User: Which surface does this 69-residue minibinder cover on its target, a type II toxin-antitoxin VapC family toxin from a Spirochaetales bacterium?

Target: MILLDTHAWIWYLSNPELLSDRAREAVDAAKKDGGIHVSCISTWELFLLVKKGRLVLTQDETAWVHRAEGLSFLKFVPVDNEIVRLSVQLPPPLHDDPADRIIAATARALGLTLITKDERLLNYSHIASLW

Starting binder: DNEETLEILLAILDSGDSSLISDGILMQEDDGSATIFFRMDGKSYTLEVDDEDLSRNLKRRFRDFVRSQ

Folding the sequences together gives this model.
């Protein structure tokens, strides 16, 4: 069972070859069991990146997200109060970015392996992660 | 491949013809690098740009290209 971070989510849906061989293999394996997750906070990050001009899509971003929501193999995880509390209470060291903390807390709360290229998350010892 | 893909992208952007690509994504990272994905004639292309000045220039041009639709 896996959790995609925001970058991994966007690239997997666009072109899986943008993932490392190891990450792509893990995601493809999880797809067979309906075990691919993405946090709703990653949807927030996508819209924010578009607003900031750091993500440019030829498609309308709302339409892009709606298509992702229609994929049967992809489960969106809401940010509930347990995940919110854990995001603040995660054992140190982990940087202060709220989205990264919510993603890490989601992985920990649900026992998911985080797919991320971010070295700070890869080096965080209190979650399972790979790239 | 990366240099060839850059040449293809630049030709598309210079044309101003947004119908040449069906899907396109540019994402700029905090370090100023960028990753660009686009599909043309059913073929997928990926470009990774580490140079901050080039990535900023491509972002501007890609945004203008998309807006011209």
């Amino acid at each position: 069972m896996i959790l995609l971070d925001t970058h991994a989510w966007i690239w997997y849906l666009s072109n899986p070859e943008l993932l490392s061989d190891r990450a792509r293999e893990a995601v493809d394996a999880a797809k067979k069991d309906g075990g691919i997750h993405v946090s709703c906070i990653s949807t927030w990050e996508l819209f924010l990146l578009v607003k900031k001009g750091r993500l440019v899509l030829t498609q309308d971003e709302t339409a892009w997200v709606h298509r992702a929501e229609g994929l049967s193999f992809l489960k969106f995880v809401p940010v509930d109060n347990e995940i919110v509390r854990l995001s603040v209470q995660l054992p140190p060291p982990l940087h202060d970015d709220p989205a990264d903390r919510i993603i890490a807390a989601t992985a920990r709360a649900l026992g998911l392996t985080l797919i991320t290229k971010d070295e700070r998350l890869l080096n965080y010892s209190h979650i399972a992660s790979l790239w | 491949d990366n240099e060839e893909t850059l040449e293809i992208l630049l030709a598309i952007l210079d044309s101003g013809d947004s119908s040449l690509i069906s899907d396109g994504i540019l994402m700029q990272e905090d370090d100023g690098s960028a990753t660009i994905f686009f599909r043309m004639d059913g073929k997928s292309y990926t470009l990774e740009v580490d140079d901050e000045d080039l990535s900023r220039n491509l972002k501007r041009r890609f945004r203008d290209f998309v807006r011209s639709q």

Model: It covers a target strand, Leu55 to Leu57, the flanking Arg54 and Thr58, and a helical face bearing His7, Ile10, Trp11 and Ser14. The binder's first strand pairs with the target's. All structures here are modeled, so every binding effect is a prediction, not a measurement.

User: The first round is p.Leu26Ser. This binder leucine shares a backbone hydrogen bond with target Val56.

Model: The mutant is predicted to bind more weakly. That bond survives, but binder Ile25 shifts from target Trp11 to Ser14. Leucine may help seat the strand.

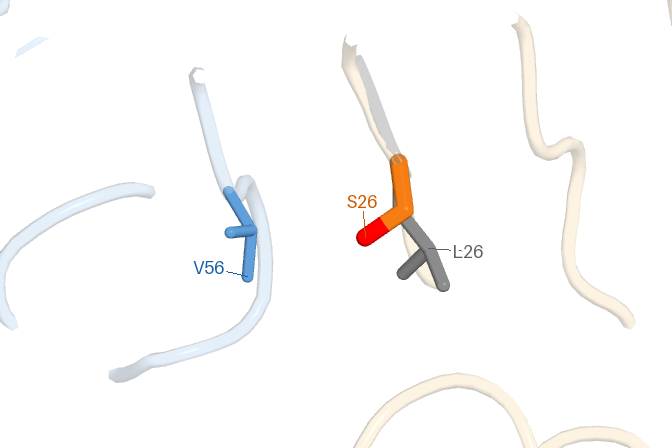
p.Leu26Ser beside target Val56, with the old side chain gray, the new one orange and target residues blue. Here and below, any dashes link polar atoms that lie close in one sampled model; the description keeps to bonds found in a majority of the models.

User: What about p.Ile21Phe, where a loop residue grazes target Thr58?

Model: Predicted binding weakens. Phenylalanine rests against Thr58, so the contacts don't explain the loss.

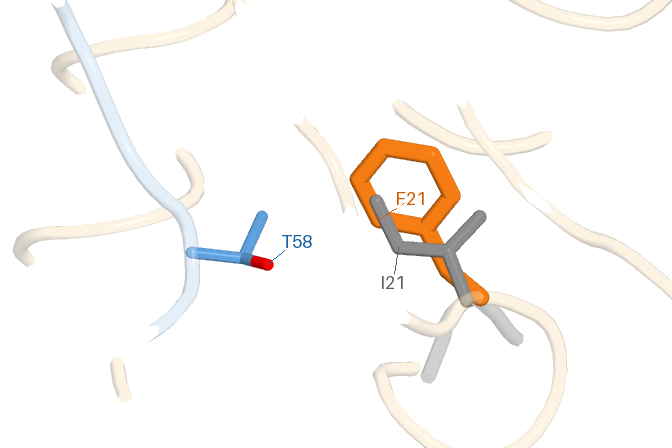
p.Ile21Phe beside target Thr58.

User: And p.Glu29Pro? The glutamate hydrogen-bonds to target His7.

Model: This one is expected to bind more weakly. Proline makes no lasting contact, and binder Gln28 loses a backbone hydrogen bond to target Arg54. The rigid ring probably suits the strand poorly.

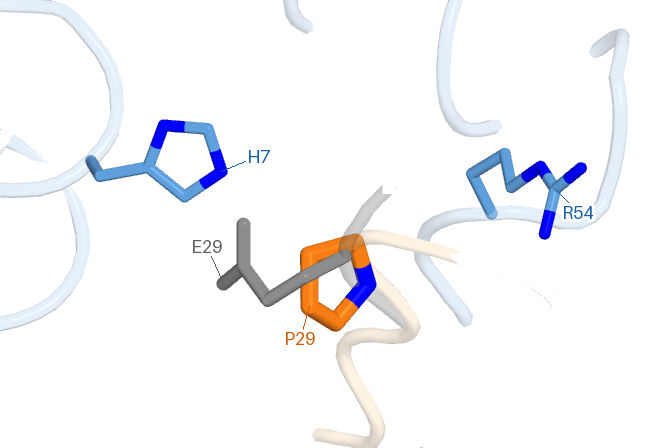
p.Glu29Pro with target His7 and Arg54.

User: In p.Met27Ile, the methionine lies against target His7, Ile10, Trp11 and Leu55.

Model: Weaker binding is predicted, although isoleucine touches all four. Branching next to the backbone may fit this pocket less well.

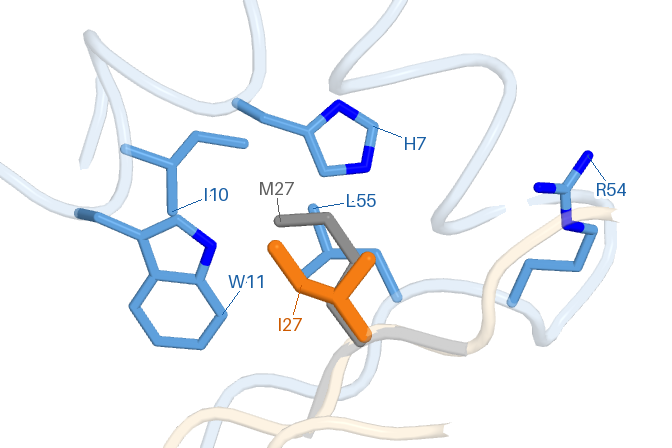
p.Met27Ile among target His7, Ile10, Trp11 and Leu55.

User: How does p.Asp30Glu fare? This loop aspartate forms a salt bridge with target Arg54.

Model: Predicted binding is about the same. Glutamate only brushes Arg54, suggesting the bridge contributes little.

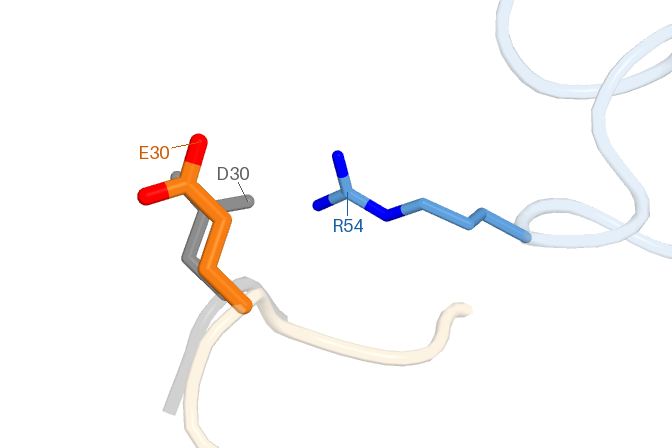
p.Asp30Glu beside target Arg54.

User: Next are p.Glu7Arg, at a helix position without stable target contact, and p.Glu29Asp, at the hydrogen bond to target His7.

Model: The models show no real change. Arginine stays off the interface, and the shorter acid still reaches His7.

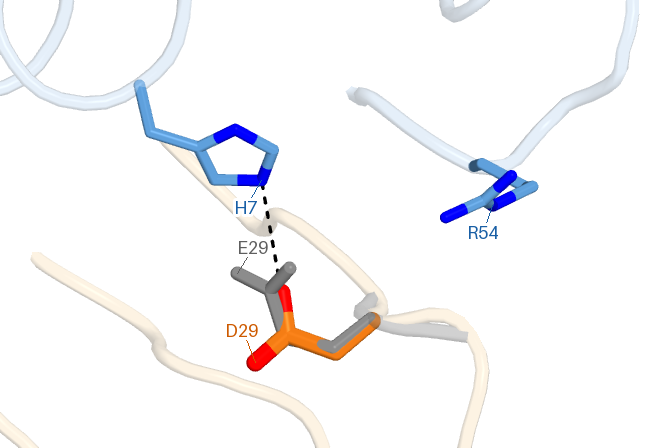
p.Glu29Asp with target His7 and Arg54.

User: What does p.Met27Leu do in the pocket of target His7, Ile10, Trp11 and Leu55?

Model: It is predicted to bind about as well. Leucine loses Ile10 but keeps the rest, and branching farther out may make it a better methionine substitute than isoleucine.

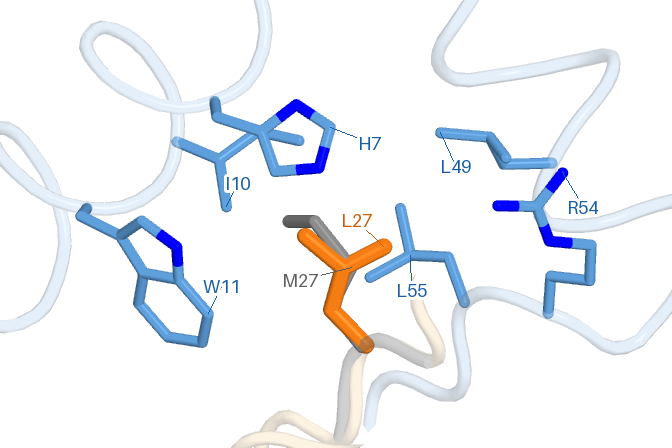
p.Met27Leu among target His7, Ile10, Trp11 and Leu55.

User: This round pairs p.Asp23Glu with p.Arg63Ala. The aspartate hydrogen-bonds to target Gln59, and the helix arginine leans on target Val56.

Model: The pair is predicted to bind more tightly and becomes the current lead. Glu23 only skims target Ser14, Thr58, Gln59 and Trp64, while Ala63 retains Val56. Binder Arg39 gains a hydrogen bond to the target Ser14 backbone, and binder Val66 reaches target Leu57. The helix may settle better, but neither mutation can be credited alone.

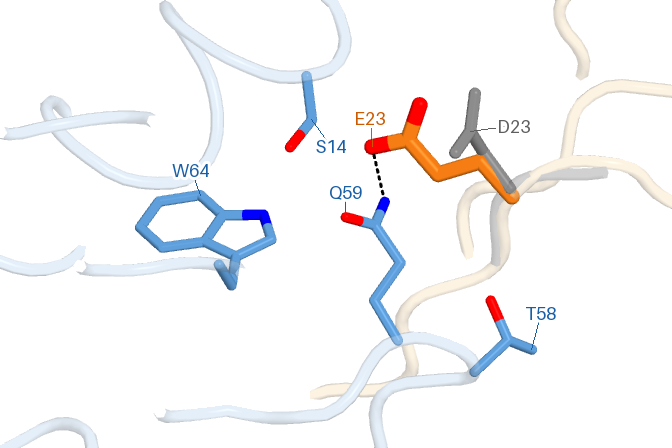
p.Asp23Glu with target Ser14, Thr58, Gln59 and Trp64.

User: On that lead, what about p.Gln28Glu? The glutamine lies along target Arg54, with backbone hydrogen bonds to it.

Model: Binding is expected to hold steady. Glutamate keeps those contacts, which apparently depend little on its charge.

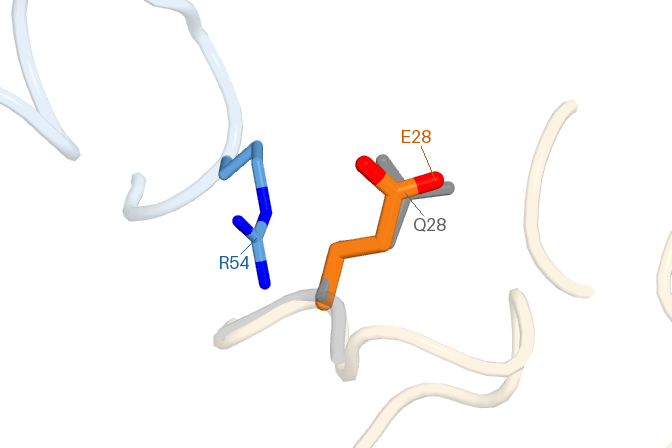
p.Gln28Glu beside target Arg54.

User: Now come p.Met27Trp, in the pocket by target Trp11, and p.Glu29Thr, at the bond to target His7.

Model: Together they leave predicted binding much as it is. Tryptophan adds target Thr6 and Leu49, while threonine gives up His7, and binder Gln28 loses a backbone bond to target Arg54. Gains and losses may cancel.

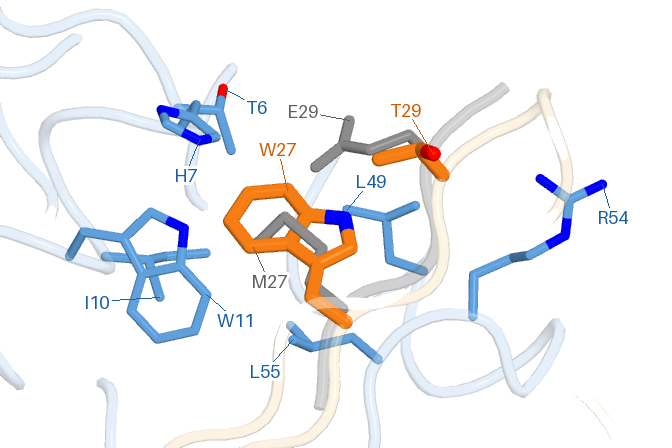
p.Met27Trp and p.Glu29Thr with target Thr6, His7, Trp11, Leu49 and Arg54.

User: And p.Leu26Trp with p.Thr35Ile? The leucine pairs with target Val56, and the second-strand threonine touches target Trp11 and Leu18.

Model: The combination is predicted to bind more weakly. Tryptophan adds packing on target Arg54 and Val56, but isoleucine loses Leu18, binder Ala63 leaves Val56, and binder Asp30 nears the like-charged target Asp118. Either mutation could be responsible.

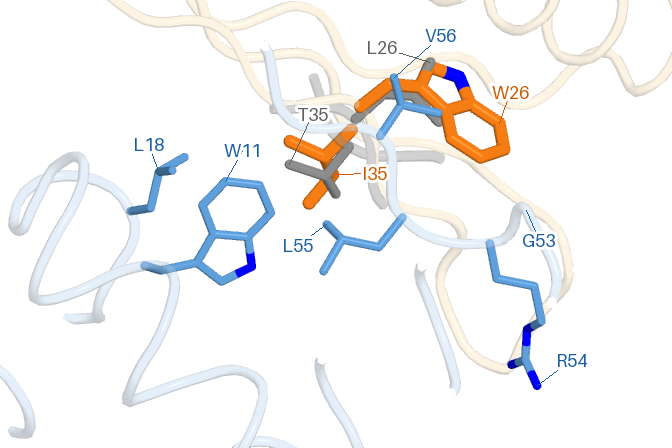
p.Leu26Trp and p.Thr35Ile with target Trp11, Leu18, Arg54 and Val56.

User: What happens with p.Gly24Leu? The glycine backbone hydrogen-bonds to target Thr58.

Model: Predicted binding becomes far weaker. Leucine keeps the bonds and touches Thr58, but binder Ala63 and Val66 lose target Val56 and Leu57, respectively. A bulky side chain here probably crowds the binder's helix.

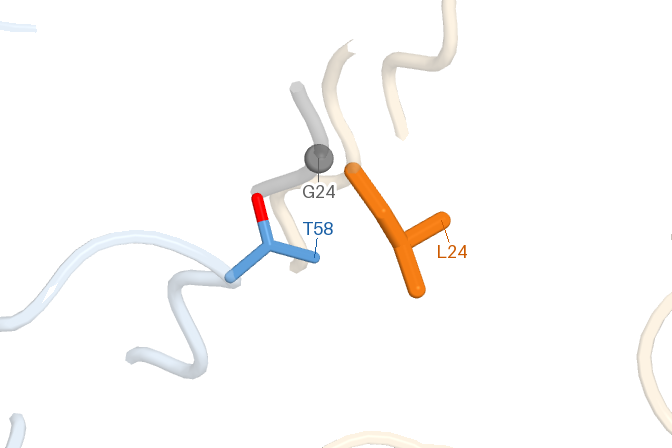
p.Gly24Leu beside target Thr58.

User: In p.Phe37Tyr, the second-strand phenylalanine covers target Ser14 and Asn15.

Model: Little change is predicted. Tyrosine keeps both contacts and hydrogen-bonds to the Ser14 backbone, while binder Arg39 stops doing so, a seemingly even trade.

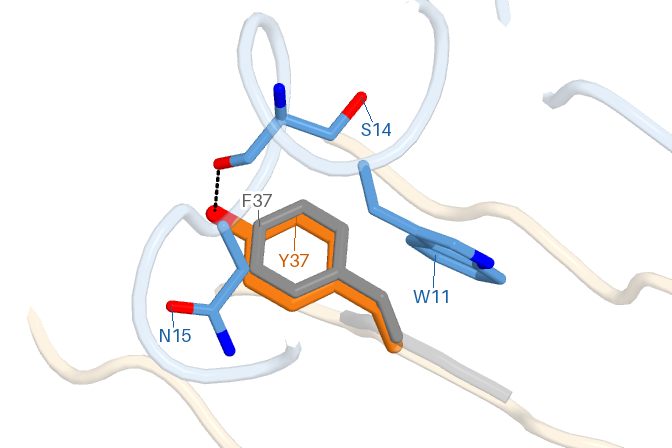
p.Phe37Tyr with target Trp11, Ser14 and Asn15.

User: Suppose p.Phe37Tyr comes with p.Lys59Phe, whose helix lysine just grazes target Gly53?

Model: That design is predicted to bind much more weakly. Phe59 spreads over target Gly53 to Val56, while binder Ala63 and Val66 lose contacts with the target strand. Since the tyrosine alone is neutral, the likely cause is Phe59 displacing the helix.

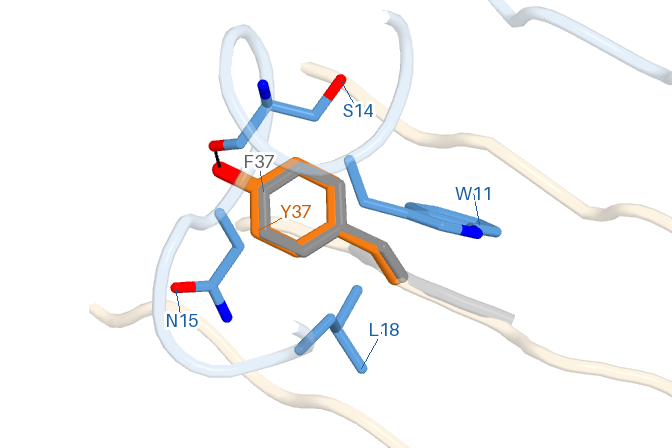
p.Phe37Tyr with target Trp11, Ser14, Asn15 and Leu18.

User: How about p.Glu23Asp with p.Gly24His? The glutamate lightly touches the area around target Thr58, and the glycine bonds to that threonine.

Model: The models predict much weaker binding. Asp23 hydrogen-bonds to Thr58 and His24 to the target Leu57 backbone, but binder Phe37 and Arg39 lose target Ser14, and binder Phe62 loses Thr58. Bulk at position 24 is again suspect, though this round doesn't isolate it.

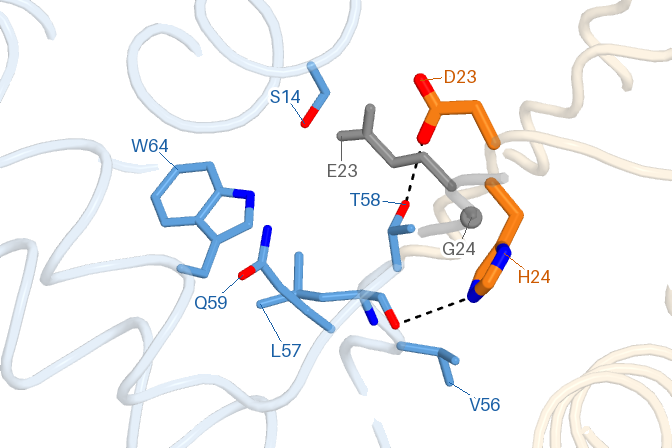
p.Gly24His and p.Glu23Asp with target Ser14, Leu57, Thr58 and Gln59.

User: And p.Val66Trp? This helix valine sits against target Val56, Leu57 and Thr58.

Model: It is expected to bind far more weakly. Tryptophan keeps only Thr58, probably being too large to nestle against the strand.

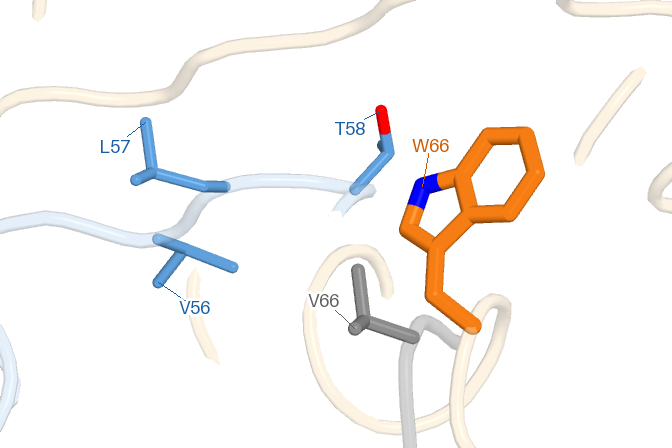
p.Val66Trp with target Val56, Leu57 and Thr58.

User: What does p.Ile25Phe do? The isoleucine contacts target Trp11 and Leu57.

Model: Tighter binding is predicted, making this the current lead. The ring keeps both and adds target Ile10, Ser14, Leu18 and Leu55, likely filling a largely hydrophobic hollow between helix and strand. That apparently outweighs two losses: binder Thr46's hydrogen bond to target Asn15, and binder Val66's contact with Leu57.

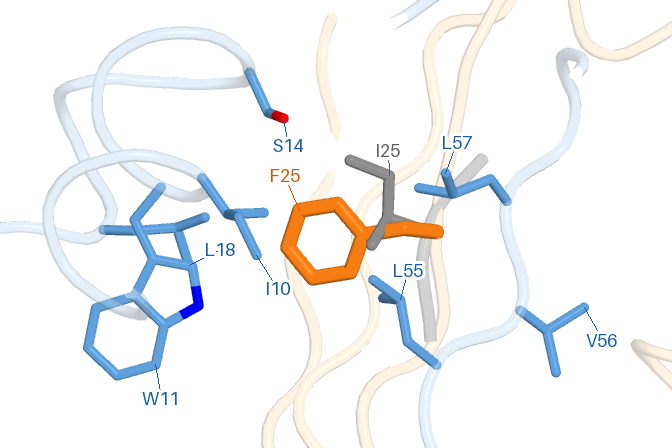
p.Ile25Phe among target Ile10, Trp11, Ser14, Leu18, Leu55 and Leu57.

User: Which design is best overall?

Model: The one carrying p.Asp23Glu, p.Ile25Phe and p.Arg63Ala, which is predicted to bind more tightly than the start, with a confidently modeled interface.

Final binder: DNEETLEILLAILDSGDSSLISEGFLMQEDDGSATIFFRMDGKSYTLEVDDEDLSRNLKRRFADFVRSQ

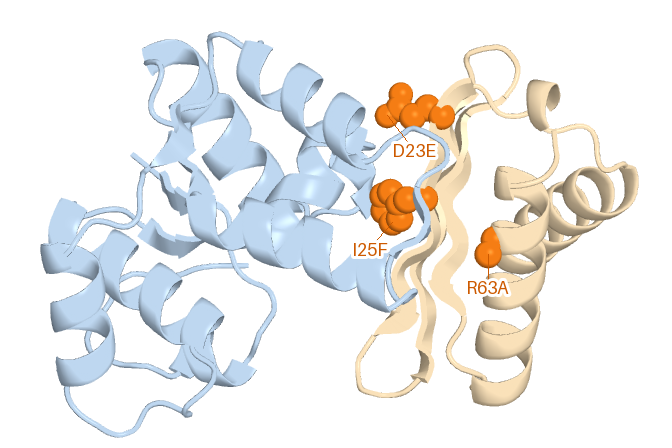
The final complex, with the target pale blue, the binder pale orange and side chains that differ from the start as orange spheres.

User: So what does this target want from a binder?

Model: The predictions favor a strand whose positions 24, 26 and 28 pair with the backbone of target Thr58, Val56 and Arg54. On the binder, they favor glycine at 24, phenylalanine at 25, leucine at 26, methionine or leucine at 27, and an aromatic ring at 37 over target Ser14 and Asn15. The helix fares best with Phe62 and compact residues at 63 and 66 against the target strand, with Ala63 supported only alongside Glu23. Conservative polar swaps at 28 to 30 are tolerated.

They disfavor bulk at binder positions 24, 59 and 66, phenylalanine at 21, serine at 26, isoleucine at 27 and proline at 29. Added contacts seem to help when they fill a hollow without dislodging the neighboring helix.